The surface this nanobody covers belongs to a bacterial peptidyl-prolyl cis-trans isomerase. Its strands present aromatic side chains, a methionine, a glutamine and an arginine, while the neighboring loops offer backbone groups and aspartates. All structures and binding verdicts here are predictions drawn from a modeled interface, and none is a measurement.

The target sequence: MKKIIPLLASLLLTLGTTTPHAETAIINTSEGIITCKLFTKDAPNTVANFVGLATGTKEFKDPKTSEIVKRPFYNGLIFHRVISGFMIQGGDPLGTGTGGPGYQFANENTNASFSKPGVLAMANAGPNTNGSQFFITVAPTPNLQGDYNVFGQVISGQEVADKISNVATDPLDKPITPVIIKSITIQK

The starting nanobody: QVQLQESGGGLVQAGGSLRLSCAASGYSLSRLDMGWYRQAPGKEREFVAAINFNGSTKYADSVKGRFTISRDNAKNTVYLQMNSLKPEDTAVYYCAARRLASTSGFSYWGQGTQVTVSS

Folding the sequences together gives this model.
Amino acid sequence: MKKIIPLLASLLLTLGTTTPHAETAIINTSEGIITCKLFTKDAPNTVANFVGLATGTKEFKDPKTSEIVKRPFYNGLIFHRVISGFMIQGGDPLGTGTGGPGYQFANENTNASFSKPGVLAMANAGPNTNGSQFFITVAPTPNLQGDYNVFGQVISGQEVADKISNVATDPLDKPITPVIIKSITIQK
Amino acid sequence: QVQLQESGGGLVQAGGSLRLSCAASGYSLSRLDMGWYRQAPGKEREFVAAINFNGSTKYADSVKGRFTISRDNAKNTVYLQMNSLKPEDTAVYYCAARRLASTSGFSYWGQGTQVTVSS
């Protein structure tokens, strides 16, 4: 008569563990650093797309050559449309506002609030047309509610986004002096 | 989806005025940037004026000081007041809309309204 060893050790339920932490994006711009928490739980495919493009681990179609390539997608791109009191928009490899990575994907998180500044969301051409272009809000923007796929929130450097939103622009809201995305680094 | 309908075009003598209207339906103007474009025969469509959702305006140099864009969100309508009209303002005028964080630019269009300025 000796103690029964419970088989509870076979219940190492390491399965199904979702990513337990929010990834952080460090957006290094020519005007300073914007740091965003990424909503991996609420927008997993959107976050994976953004991270993959940022780190150069996701294939995309080069809009200039039509070749399928892997490289840090956002490096050297611009904020091509910035609007004081509203948002800054970037991530277009053409720099015109109409470019993308050669694919589109579905919305995930359209119920998130725009009642505070610093929302990180995908720009689009209608429902389920997410690609590479993203925007960061610099004010409460309740009239964006329901129309956009939200995947993050600024946690530091909101003043950099605010500064970018106020630079001199042409009639199409494009900065006269380019505001460059130098790099986007992902911290896990 | 957004539907746009222009009205108020017509024939006017040089130096005269017209007011164009653009009624939007199927979507609130508060969720859109609005604009006016024009196309003369044999020419490419060109930008005239834009008004964003918060009332900020932009104008082509050729119309600045003569044309005024405005919006009435309660009526879901955008206006183009055109003063000091010149024969070179003769064109079909199109109301246009885009989503606030768009990847397609101005992508919703009305059918257009003819403006003819006689000399």

Residues are numbered sequentially along each chain, without an antibody scheme. Mutations are always in the binder, and each design is compared with the template, the best design so far.

Binder R98, in CDR3, forms a salt bridge with target D173 but lies near the like-charged R81. Binder A101 nestles against target A123, F135 and Y148 and shares a backbone hydrogen bond with N124. Does R98→I/A101→P improve the fit? No, predicted binding worsens greatly. Proline reaches target F86, M87 and L144, but the N124 bond disappears, as does position 98's salt bridge. Proline's lack of an amide hydrogen may matter, though either mutation could be responsible.

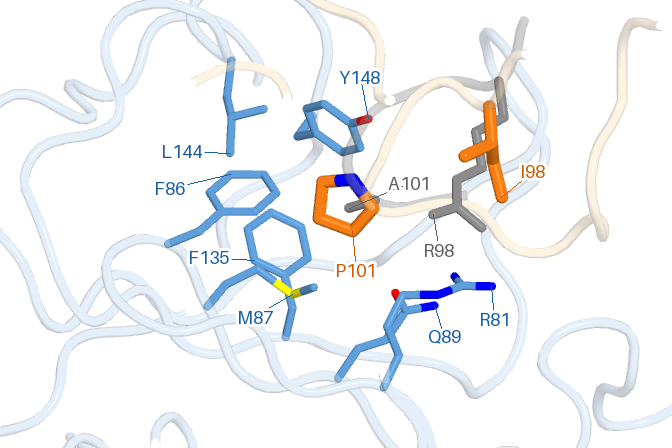
R98→I/A101→P near target R81, F86, F135 and Y148, with old side chains gray, new ones orange and target residues blue. Only one of the repeated predictions is pictured each time, with dashes for its possible hydrogen bonds; the description keeps to bonds found in a majority of the models.

Binder K58, in CDR2, rests against target P171 and pairs with D173. Does K58→F/A101→N, which also replaces that nestled alanine, outperform the template? No, it is predicted to underperform. Phenylalanine keeps the P171 contact without the salt bridge, while asparagine retains the N124 bond but puts a polar group against target M87 and F135. Both changes are plausibly costly.

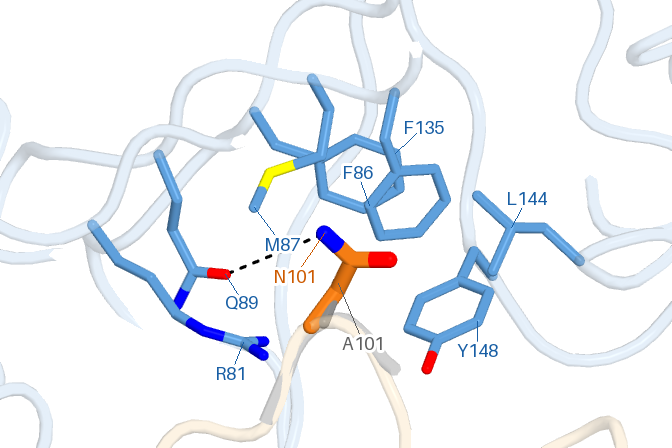
A101→N among target M87, F135 and Y148.

Binder S102 hydrogen-bonds through its backbone to target Q89. Change it along with the salt-bridging lysine: is K58→H/S102→H tighter, looser or the same? About the same, by prediction. H58 trades the salt bridge for a bond to target P171's backbone, and H102 keeps Q89 while bonding to target R81. Gains and losses may cancel, and the template stays.

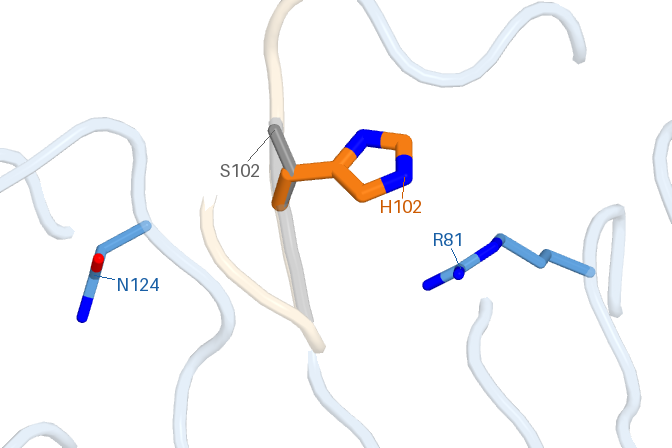
S102→H beside target R81 and N124.

R98→L alone replaces the arginine lying near target R81 and D173. Which binds more strongly, this design or the template? The template, in the model. Leucine leans against R81 but cannot pair with D173, suggesting that the arginine's attraction outweighs its repulsion.

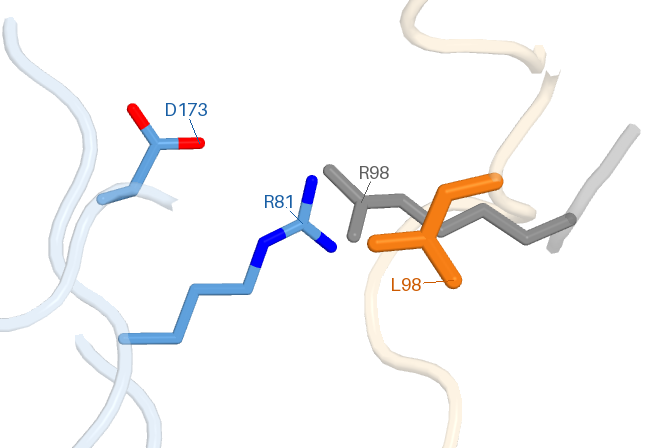
R98→L with target R81 and D173.

R98→E reverses the charge at that same spot. Stronger or weaker? Predicted binding is weaker. Glutamate might seem a natural partner for target R81, yet it makes no lasting contact, and losing the D173 bridge is again a likely cost.

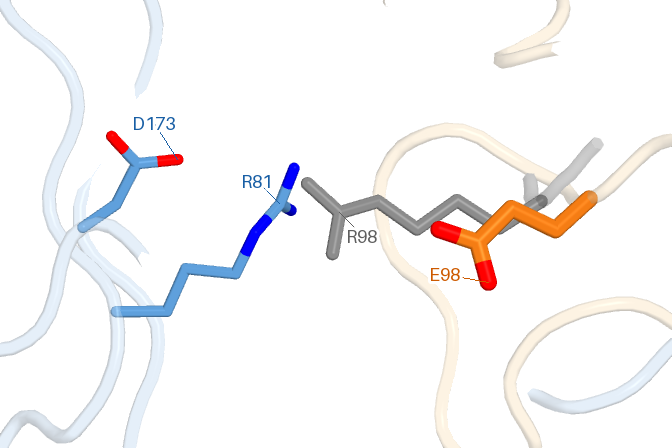
R98→E with target R81 and D173.

Binder R99 lies along target A125 and G126, hydrogen-bonding to N124 and the backbone of D147. Binder S104 only grazes target G97, T98 and A125. Does R99→W/S104→Y improve the fit? No, modeled binding worsens. Tryptophan spreads over the target loop as far as P127 but loses the arginine's hydrogen bonds, and tyrosine stays peripheral. Added bulk seems a poor substitute for those bonds.

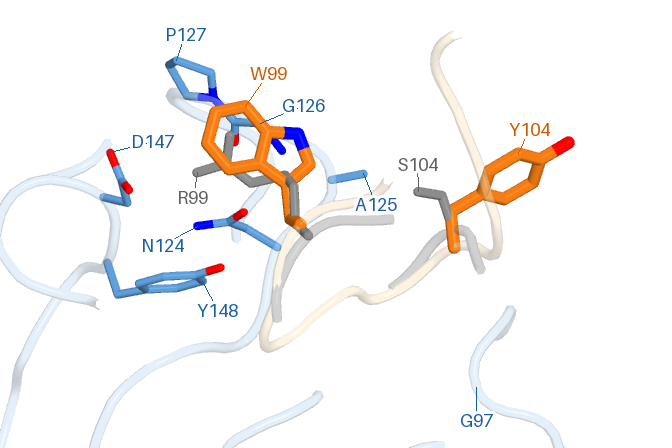
R99→W/S104→Y near target G97, A125, P127 and D147.

Binder Y27, in CDR1, hydrogen-bonds to target D147, and binder S102 has its backbone link to target Q89. Does Y27→R/S102→D outperform the template? No, they are predicted to perform alike, so neither mutation is kept. R27 forms a salt bridge with D147, perhaps an even exchange, and D102 preserves the Q89 bond, which needs no particular side chain.

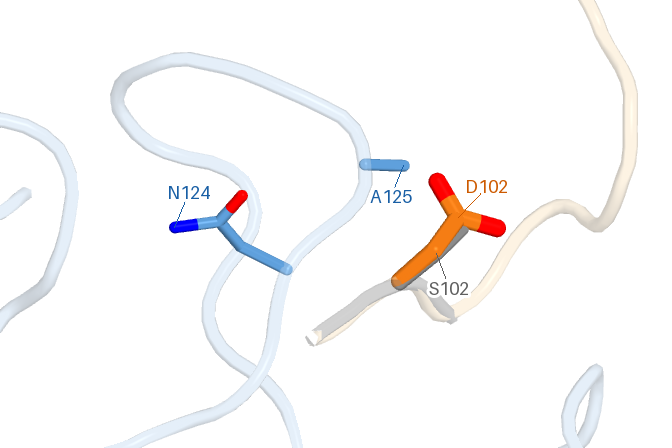
S102→D near target N124 and A125.

R99→P/A101→P replaces residues that both hydrogen-bond to target N124. Tighter, looser or the same? Far looser, by prediction. P99 makes no persistent contact, P101 again meets hydrophobic residues without bonding to N124, and binder L100 loses its backbone bond to target R81. The prolines probably restrict a backbone that itself does much of the binding.

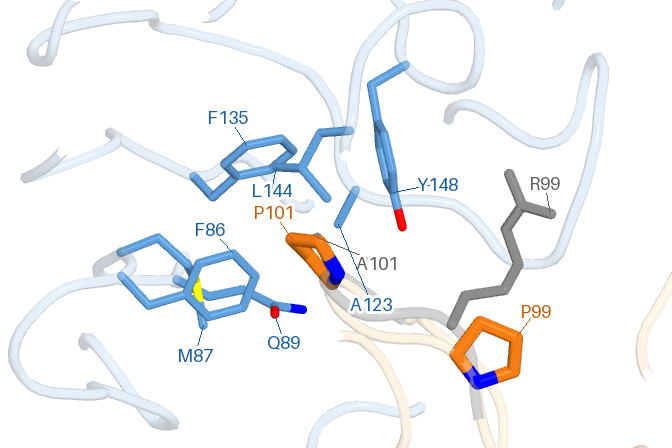
R99→P/A101→P with target F86, M87, F135 and Y148.

R99→G removes just the side chain that lies along target N124 to G126. Which binds more strongly? The template is expected to. Glycine merely brushes target Y148. This isolates the value of R99, which likely comes from its contacts, although glycine's flexibility could also hurt.

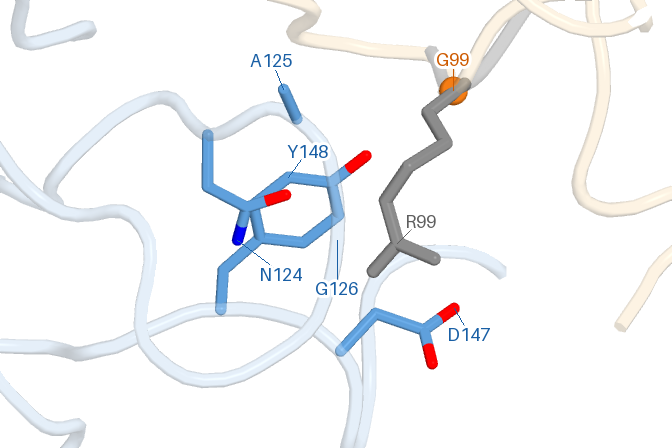
R99→G beside target N124, G126, D147 and Y148.

S104→R puts a long, charged side chain where serine skims the target's loops. Stronger or weaker? Neither, as computed binding is about equal. Arginine settles against target A125, apparently too peripheral a gain to matter, and the template keeps its serine.

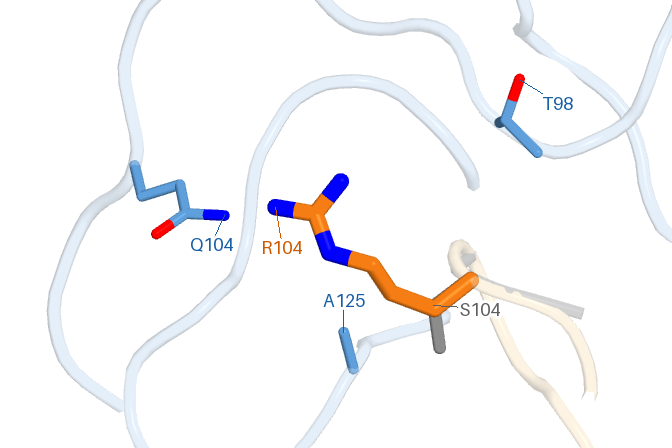
S104→R near target T98, Q104 and A125.

Binder R31 pairs with target D147 and bonds to the backbone of Q145. Does R31→F/R98→D, which also replaces the arginine paired with target D173, improve the fit? No, predicted binding worsens. F31 meets target N143 and D98 does pair with target R81, but both original salt bridges go, along with hydrogen bonds from binder Y27 and S30. The new pairing apparently cannot repay those losses.

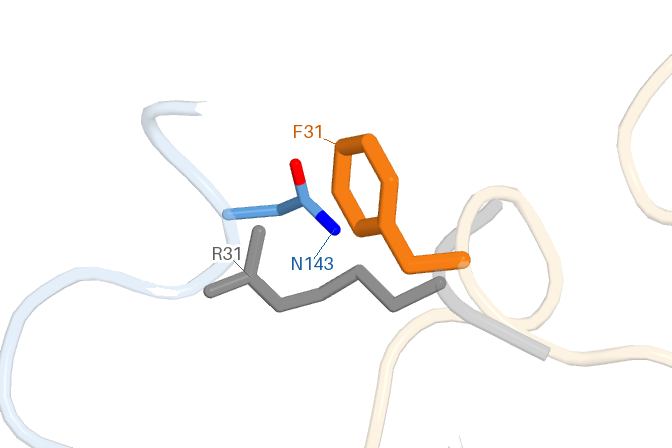
R31→F beside target N143, with the old binder laid onto the new pose.

Binder N54, in CDR2, lightly touches target S84, while binder R99 holds the target's N124 loop. Does N54→L/R99→V outperform the template? No, it underperforms in the model. Leucine skims target S84 to F86, and valine hardly reaches R81 and N124. Given the glycine result, losing R99 is the likelier cause.

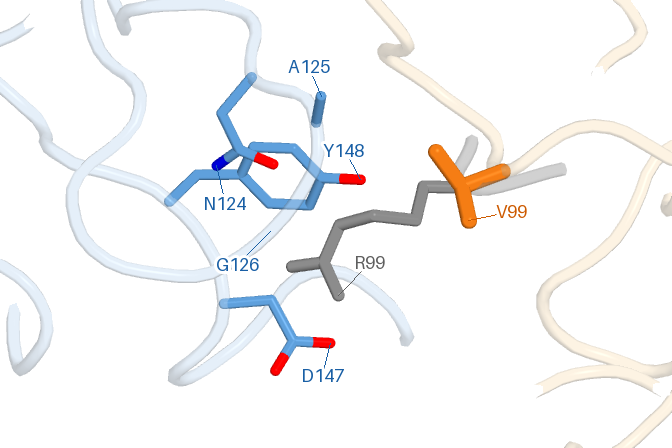
R99→V near target N124, A125, G126 and D147.

Binder D33, in CDR1, forms a salt bridge with target R81. Change it together with the lightly engaged N54: is D33→T/N54→I tighter, looser or the same? Tighter, by prediction, and this becomes the template. T33 has no stable target contact, and I54 only brushes target G85. These contacts do not explain the gain, and neither mutation can be credited alone.

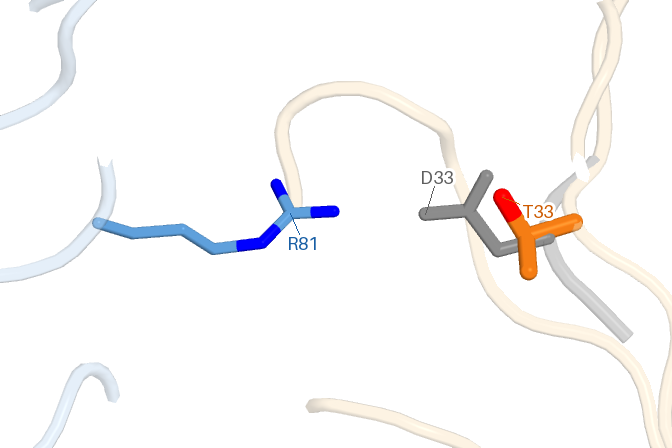
D33→T beside target R81.

Binder T103 fits against target A123, N124 and Q133, hydrogen-bonding to the backbones of N124 and A125. Its neighbor S102 holds target Q89. Which binds more strongly, S102→H/T103→Q or the new template? The template, by a wide predicted margin. H102 keeps Q89 and meets A125. Q103 keeps the backbone-to-backbone bond but loses threonine's side-chain bonds, and binder R99 lets go of N124. Since histidine was tolerated earlier in another combination, suspicion falls on losing threonine's hydroxyl.

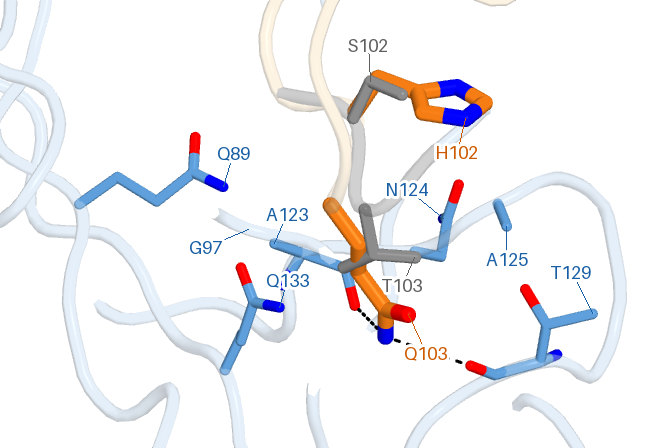
S102→H/T103→Q among target Q89, N124, A125 and Q133.

In this template, binder K58 bonds to target P171's backbone and pairs with D173. Is K58→R stronger or weaker? Stronger in the model, and it joins the template. Arginine keeps the salt bridge and lies against P171, while the binder's framework residue F47 now meets target P171 and L172. The broader charged group may allow closer packing on this loop.

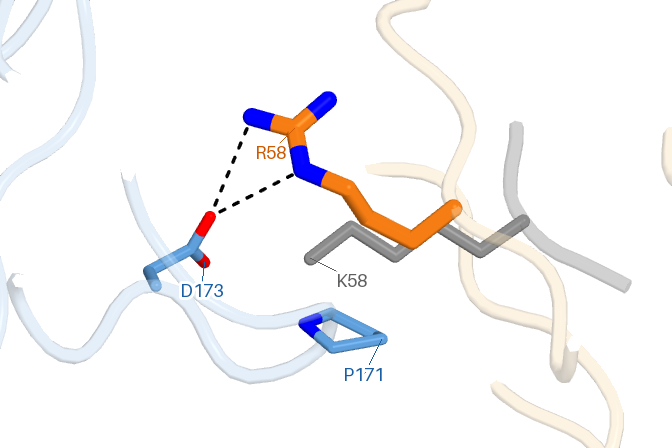
K58→R with target P171 and D173.

Binder Y27 by now only grazes target D147, and binder S30 bonds through its backbone to target N143. Does Y27→I/S30→N improve the fit? Yes, predicted binding improves, and both mutations are kept. I27 makes no sustained target contact and N30 retains the same backbone bond, so the contacts leave this gain unexplained.

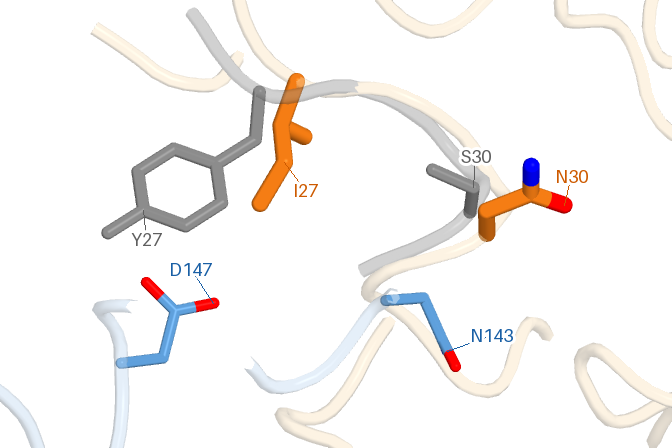
Y27→I/S30→N near target N143 and D147.

The best design overall carries Y27→I/S30→N/D33→T/N54→I/K58→R. Its interface is modeled with confidence, and it is predicted to bind far better than the start.

Its sequence: QVQLQESGGGLVQAGGSLRLSCAASGISLNRLTMGWYRQAPGKEREFVAAINFIGSTRYADSVKGRFTISRDNAKNTVYLQMNSLKPEDTAVYYCAARRLASTSGFSYWGQGTQVTVSS

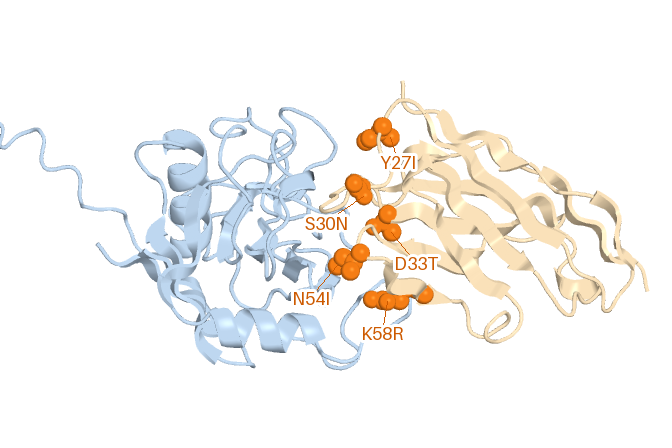
The whole complex, with the target pale blue, the binder pale orange and side chains that differ from the start as orange spheres.

So what does this target want from a binder? The predictions favor a CDR3 whose backbone hydrogen-bonds to target R81, Q89, N124 and Y148. Within it, hydrophobic L100 covers target F86 and L144, small A101 fits against target F135, and T103 offers a hydroxyl to the target's backbone. Arginine is favored at binder positions 98 and 99, although in the best design they only lie against target R81 and G126, so their earlier polar bonds may not be the whole explanation.

Around this core, the predictions favor positive binder residues facing target aspartates, R31 at D147 and R58 at D173, with hydrophobic support from binder F47, F53 and I54. Binder positions 102 and 104 appear more forgiving. The changes to avoid are replacing R98 or R99 and, judging from paired mutations only, putting proline or asparagine at 101 or glutamine at 103.